Nanobody mutants against the quinol monooxygenase YgiN

The target is the quinol monooxygenase YgiN from Pseudomonadota.

Target sequence: MTIIVAGKLLLKAGMREEFIEKSIPAILLARQNKACVDFSVSPDSVDANRVNIFEQWTTEEALTKFRDSGPESDTLSMVEVVDIKEFTL

Starting nanobody, numbered sequentially along the chain: QVKLQESGGGLVQPGESLTLSCAVSVRLDIQWIYGWYRQAPGKQREMVASIAGLNLRLYLDSVKGRFTVSRDNTKNTVKLQMNSLKPEDTAIYYCNARLNSEDYSLDYWGQGTQVTVSS

A model of the two together, with the target as the first chain:
Amino acid sequence: MTIIVAGKLLLKAGMREEFIEKSIPAILLARQNKACVDFSVSPDSVDANRVNIFEQWTTEEALTKFRDSGPESDTLSMVEVVDIKEFTL
Amino acid sequence: QVKLQESGGGLVQPGESLTLSCAVSVRLDIQWIYGWYRQAPGKQREMVASIAGLNLRLYLDSVKGRFTVSRDNTKNTVKLQMNSLKPEDTAIYYCNARLNSEDYSLDYWGQGTQVTVSS
Repeated sequence: MTIIVAGKLLLKAGMREEFIEKSIPAILLARQNKACVDFSVSPDSVDANRVNIFEQWTTEEALTKFRDSGPESDTLSMVEVVDIKEFTL
Repeated sequence: QVKLQESGGGLVQPGESLTLSCAVSVRLDIQWIYGWYRQAPGKQREMVASIAGLNLRLYLDSVKGRFTVSRDNTKNTVKLQMNSLKPEDTAIYYCNARLNSEDYSLDYWGQGTQVTVSS
């Protein structure tokens, strides 16, 4: 089973660097999970207020456990738009 | 057409805990922001806790460290664990599901559940 989580977040002006920096603990933890093939939070090359999201997981169970038990981040206040989708291949 | 149903409210003593649950009529989705709001009599409704994809959470300052919001995708529920309850936490608590897409937004509310912390 392959689950892809991909899309974008649009952030409040000036927040992108802090958002990415505060995301690093979750990225590192996800990449240590054997069910996580890849996990990235990347700045967009064109829009300074945009980050691009890519995750690849082998099981839905591992993905949902990570979402519930991963590092808590108080960065939702920086986010204006969530445009992320989940695809099961 | 998302329907939300809260449960778990009640009357408790100060310092006690409650767990609120919000049953969501559709599968939980990473694109949605789920949240708990509360409204005391004569007060404006205020955000208490919100959860989105990528483990993003946001809390009202006065509940940080006492309240925890979480998702349960197996049961299609959003939960609010409320610890160390105080009389000022007394309110009707509402579940909310919000979609903030670039093109449009959707906003759904439950009917509310009463939480009363005796003084």

Every structure and effect described here is a prediction, and none comes from a binding measurement.

Ile51→Pro + Leu58→Gly, both in CDR2, makes predicted binding weaker than in the starting design, which remains the template. Leu58 rests against the target's Leu76 and Ser77, whereas glycine only grazes Ser73. Proline gives up Ile51's faint contact with Leu76, and binder Asn55 and Arg57 lose packing too. Either swap could unsettle the loop, since proline restricts a backbone and glycine loosens it.

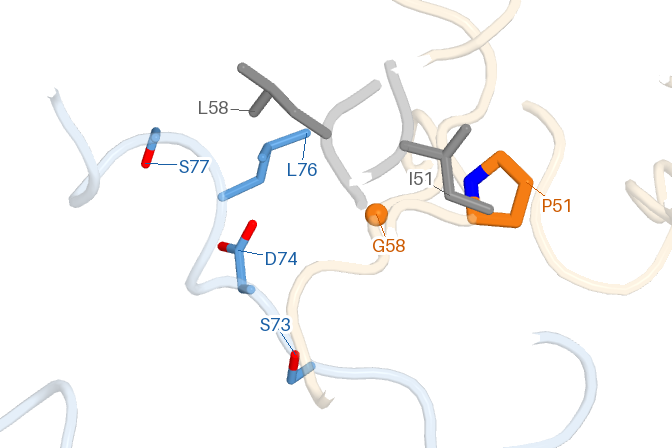
Leu58→Gly and Ile51→Pro near target Ser73, Asp74, Leu76 and Ser77, with old side chains gray, new ones orange and target residues blue. Throughout, dashed lines are the polar contacts of just the one model drawn; the description keeps to bonds found in a majority of the models.

Ser50→Gly + Leu56→Ile, also in CDR2, is expected to reduce affinity and is dropped. Isoleucine keeps leucine's contacts with target Phe19 and Leu76 and adds Thr75, while position 50 stays marginal. Elsewhere, binder Ala52 leaves target Leu76 and binder Gln31 leaves target Asp83. These indirect losses may matter, but cannot be assigned to one swap.

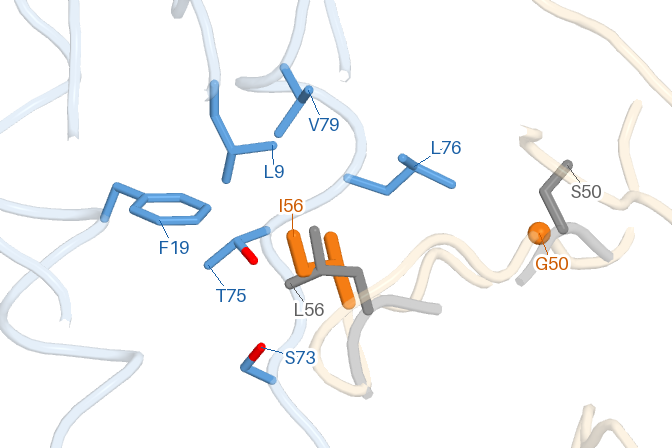
Leu56→Ile and Ser50→Gly, with target Phe19, Thr75 and Leu76.

Gly53→Ile in CDR2 comes out ahead in the prediction and becomes the template. Glycine has no lasting contact, but isoleucine reaches the target's Ile84, probably burying hydrophobic surface that had gone unused. Its neighbor Leu54 trades target Leu9 and Ile53 for Phe39, while binder Glu102 gains Val81 and binder Ile33 loses Val82.

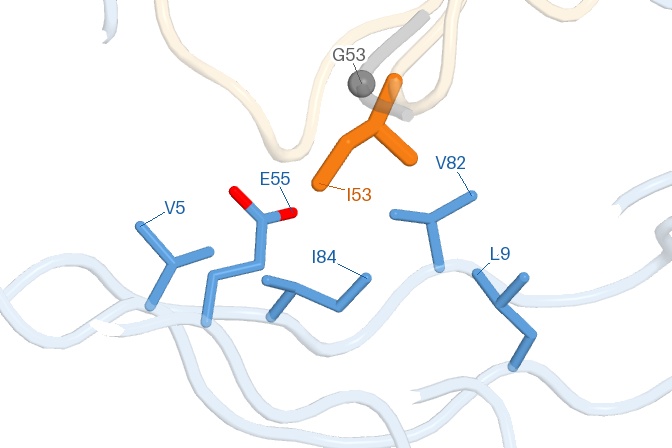
Gly53→Ile, with target Val5, Val82 and Ile84.

With Ser50→Val + Glu102→Asp, computed binding goes down sharply, and the template stands. Valine makes firmer contact with target Leu76 than serine does. In CDR3, aspartate keeps the salt bridge to target Lys8 and still lies near the like-charged Asp83, but loses glutamate's contacts with Leu10 and Val81. The shorter side chain is a plausible cause, though it is not tested alone.

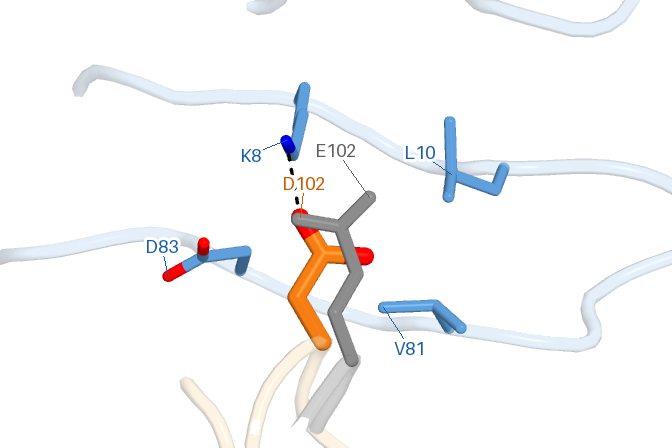
Glu102→Asp, with target Lys8, Leu10, Val81 and Asp83.

Ile30→Val + Arg57→Thr is predicted to be beneficial, and both swaps enter the template. In CDR1, valine keeps isoleucine's contacts with target Arg67, Ile84 and Lys85. In CDR2, threonine gives up a salt bridge to target Glu72 but stays against that residue, hydrogen-bonds to the Ser73 backbone and extends the backbone pairing from Ser73 to Leu76. A β-branched residue may suit this strand-like pairing, although the credit belongs to the two swaps together.

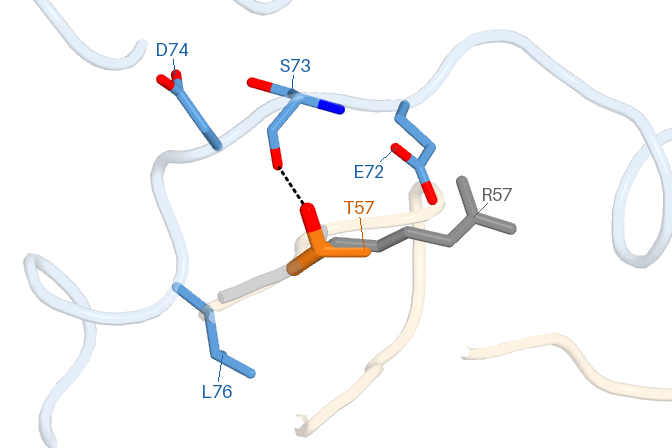
Arg57→Thr, with target Glu72, Ser73, Asp74 and Leu76.

Predicted binding is stronger with Leu58→Glu + Ser101→Tyr, and this mutant is the new template. Glutamate retains target Ser77 but releases Leu76. In CDR3, tyrosine lies against target Asp83, replacing serine's hydrogen bond with a broader contact. Binder Thr57 adds a backbone hydrogen bond to Thr75, and binder Ile33 moves from Leu76 to Val82, while Val30 loses target Arg67 and Gln31 its bond to Asp83. The longer backbone pairing may help, but neither swap is isolated.

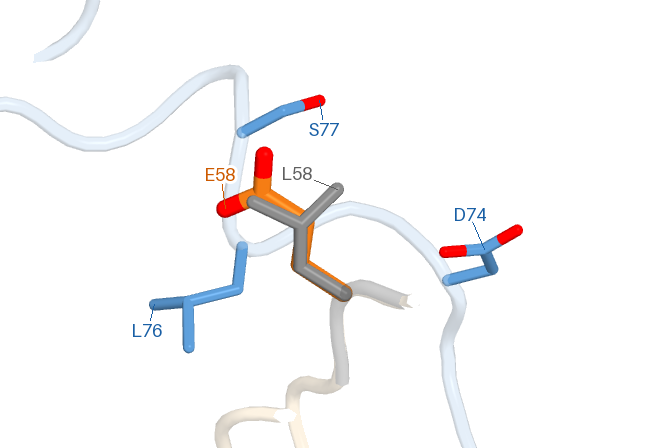
Leu58→Glu, with target Asp74, Leu76 and Ser77.

Tyr59→His in CDR2 is predicted to be neutral and is not kept. Tyrosine both leans on and hydrogen-bonds to target Glu72, while the smaller histidine only brushes Glu72 and Asp74. Binder Val30 regains target Arg67. Either that compensates, or the tyrosine's hydrogen bond contributes little.

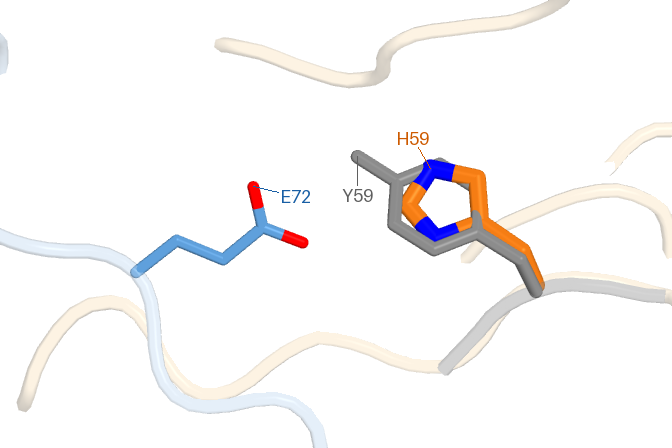
Tyr59→His, with target Glu72.

Ile33→Phe + Ile51→Tyr, in CDR1 and CDR2, falls far behind in the prediction and is discarded. Phenylalanine keeps target Val82 and adds Leu76, tyrosine only skims Arg67 and Leu76, and binder Tyr101 loses Asp83. These contacts hardly explain so large a drop. The new rings may crowd the nanobody's own structure.

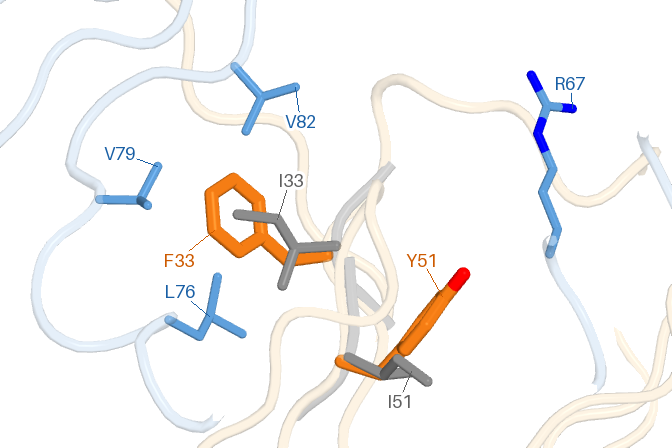
Ile33→Phe and Ile51→Tyr, with target Arg67, Leu76 and Val82.

Thr57→Val leaves computed binding about the same, so threonine stays. Valine preserves the contact with target Glu72 and the backbone hydrogen bonds to Ser73, Thr75 and Leu76, and also touches Asp74. Because the two side chains have nearly the same shape, this suggests that threonine's hydroxyl is dispensable.

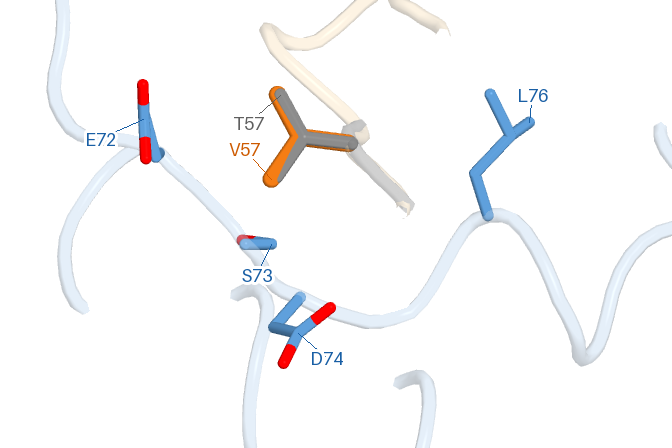
Thr57→Val, with target Glu72, Ser73, Asp74 and Leu76.

Val30→Ile + Thr57→Arg, a return to two starting residues, is expected to reduce affinity greatly and is not adopted. Isoleucine touches target Val5, Arg67 and Ile84 but loses Lys85. Arginine keeps the backbone pairing and restores the salt bridge to Glu72, yet binder Tyr59 loses its hydrogen bond to that glutamate, and framework Lys64 loses its salt bridge to target Asp74. Arginine may be competing with its neighbors for this acidic loop, though position 30 could share the blame.

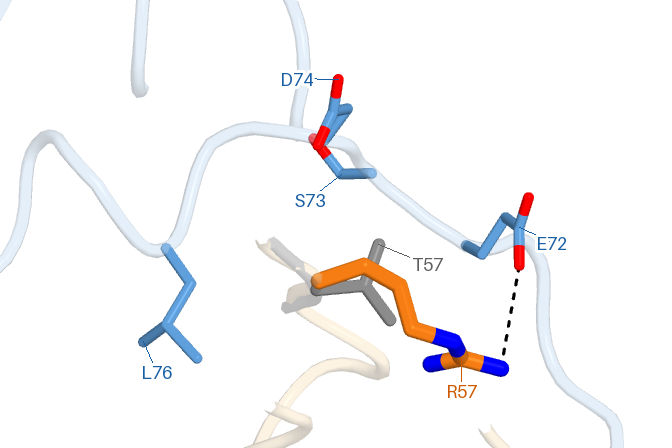
Thr57→Arg, with target Glu72, Ser73, Asp74 and Leu76.

Arg27→Lys + Leu56→Asn makes little difference to predicted binding, and the template is unchanged. In CDR1, lysine maintains the salt bridge to target Glu60. Asparagine, close to leucine in shape, still sits against Phe19 and Leu76 and adds a hydrogen bond to Thr75. Binder Ile33 regains Leu76, while Lys64 loses target Asp74. Position 56 apparently need not be strictly hydrophobic.

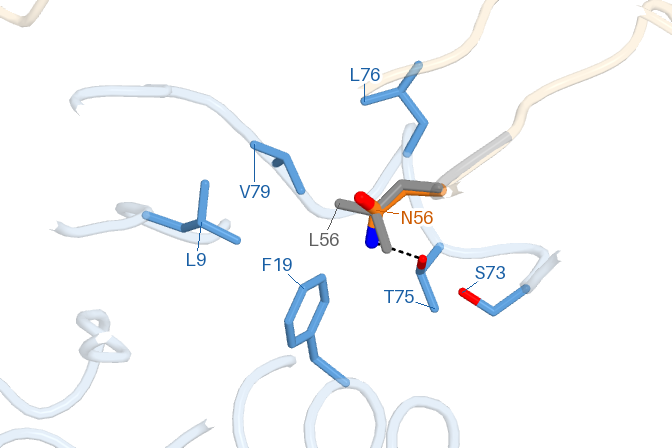
Leu56→Asn, with target Phe19, Thr75 and Leu76.

Computed binding goes down with Asn100→His + Glu102→Asp, so neither CDR3 swap is kept. Histidine loses asparagine's backbone hydrogen bond to target Val82 and makes only glancing contact with Glu80, Val81 and Val82. Aspartate this time loses the Lys8 salt bridge and scarcely reaches Leu10 and Val81. CDR3 seems to loosen its hold on the target's strands at both positions.

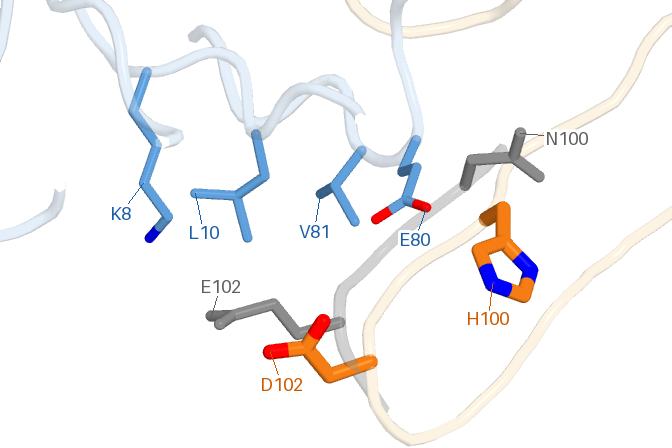
Glu102→Asp and Asn100→His, with target Lys8, Leu10, Glu80 and Val81.

Thr57→Asp is predicted to be strongly deleterious and is set aside. Backbone bonds to target Thr75 and Leu76 survive, and one forms from the side chain to the Asp74 backbone, but the carboxylate now sits close to both Glu72 and Asp74. Pairing with Ser73 is lost, as is binder Tyr59's hydrogen bond to Glu72. Charge repulsion is the likely cause, given that uncharged valine is tolerated.

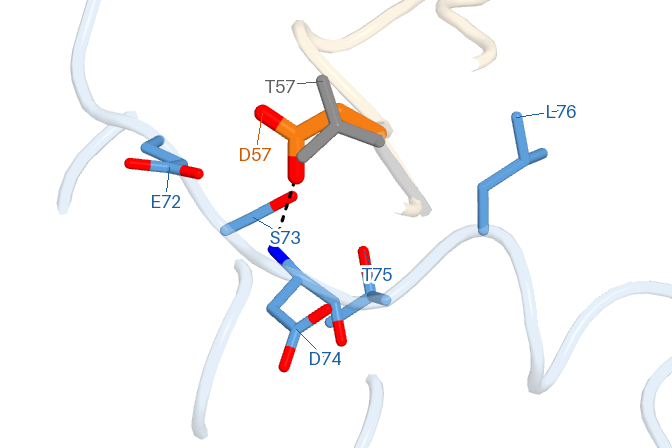
Thr57→Asp, with target Glu72, Ser73, Asp74, Thr75 and Leu76.

For Asn55→Asp + Glu102→Tyr, predicted binding is weaker, and the template holds. In CDR2, aspartate keeps target Gly70 and Ser73 but loses the hydrogen bond to the Arg67 backbone, perhaps because it lacks asparagine's amide donor. Tyrosine retains Leu10 and Val81 and contacts Lys8 and Asp83, hydrogen-bonding to both, but cannot form a salt bridge. New bonds from binder Gln31 to the backbone of target Val82 and Ile84 evidently do not make up the difference.

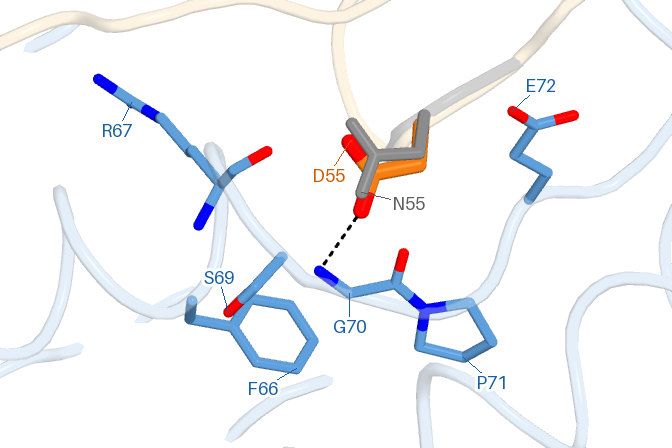
Asn55→Asp, with target Arg67, Gly70 and Glu72.

Leu56→Arg comes out far behind in the prediction and is not carried forward. Arginine finds no stable contact where leucine meets target Phe19 and Leu76, and the nanobody shifts position. Binder Ile33, Ile53 and Asn55 lose their contacts with target Val82, Ile84 and the Arg67 backbone, respectively. A long, charged side chain probably cannot fit this largely hydrophobic site.

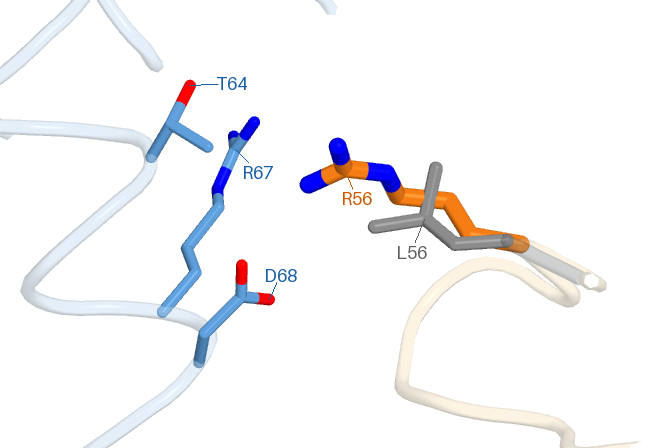
Leu56→Arg, with the old binder laid onto the new pose and target Thr64, Arg67 and Asp68 drawn.

Leu56→Pro + Tyr59→Ile is expected to reduce affinity severely, and the template stays. The mutant cannot be placed reliably on the target, so what replaces the old contacts with Phe19, Leu76 and Glu72 is unknown. Proline could distort the backbone between binder residues 55 and 57, which both pair with the target, but the isoleucine may contribute too.

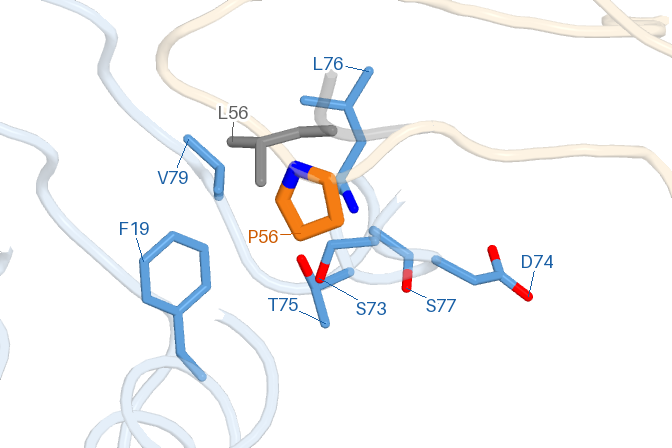
Leu56→Pro, with the mutant laid onto the earlier design's pose near target Phe19, Thr75 and Leu76.

Ser50→Arg has no clear effect on computed binding and is left out. Arginine lies against target Leu76, which serine only grazes, and binder Asn100 gains a hydrogen bond to the Glu80 backbone. Position 50 appears to have room for a long side chain, without profiting from the extra contact.

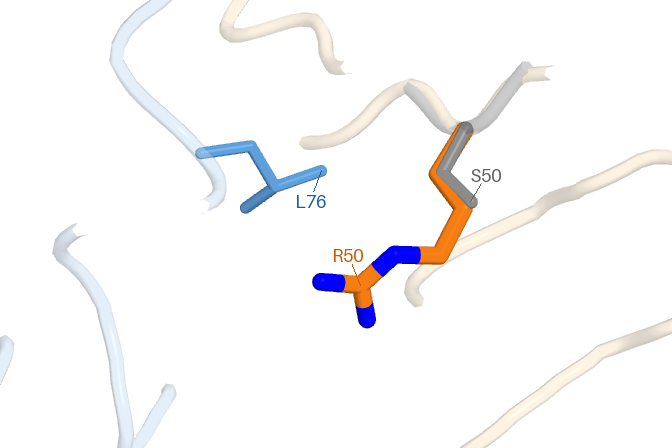
Ser50→Arg, with target Leu76.

Leu56→Thr + Tyr101→Trp comes out level with the template in the prediction and does not replace it. Threonine keeps target Phe19 and Leu76 and adds Thr75. Tryptophan trades tyrosine's contact with Asp83 for light touches along Val81, Val82 and Asp83. Binder Leu54 gains target Phe19 and Val41, and Val30 regains Arg67, so gains and losses may cancel.

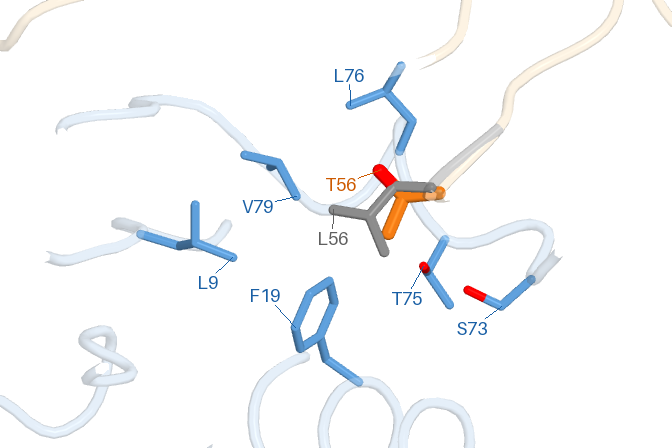
Leu56→Thr, with target Phe19, Thr75 and Leu76.

The best design overall carries Ile30→Val + Gly53→Ile + Arg57→Thr + Leu58→Glu + Ser101→Tyr. Its predicted binding is much stronger than that of the starting nanobody, and its interface is modelled with confidence.

Final sequence: QVKLQESGGGLVQPGESLTLSCAVSVRLDVQWIYGWYRQAPGKQREMVASIAILNLTEYLDSVKGRFTVSRDNTKNTVKLQMNSLKPEDTAIYYCNARLNYEDYSLDYWGQGTQVTVSS

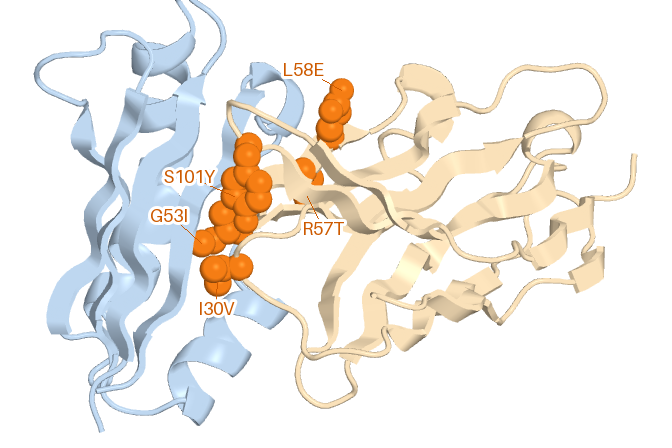
The whole final complex, with the target pale blue, the binder pale orange and side chains that differ from the start as orange spheres.

The predictions favor a binder whose CDR2 pairs backbone to backbone with the target's Ser73, Thr75 and Leu76 and covers the hydrophobic surface nearby. Binder position 57 does best with a small, uncharged, β-branched residue, threonine or valine. Isoleucine at 53, reaching target Ile84, is the only gain traced to a single swap. Position 56 suits a compact, uncharged side chain against Phe19 and Leu76: leucine serves, and asparagine and threonine hold level in double mutants, although the pair containing isoleucine falls behind. Asn55 supplies hydrogen bonds to the target backbone at Arg67 and Gly70.

In CDR3, the predictions favor keeping Asn100, paired with the backbone of target Val82, and Glu102, which reaches Lys8, Leu10 and Val81 together, though both are changed only in double mutants. Val30, Glu58 and Tyr101 likewise have support only as members of pairs. Binder Arg27 and Lys64 form salt bridges to target Glu60 and Asp74, and positions 27, 50 and 59 show some latitude.

The clearest things to avoid are aspartate at 57, beside the target's Glu72 and Asp74, and arginine at 56. Paired swaps also caution against proline in CDR2, aromatic rings at 33 and 51 together, and arginine at 57. An added contact or salt bridge does not reliably improve predicted binding, particularly when neighboring residues lose theirs.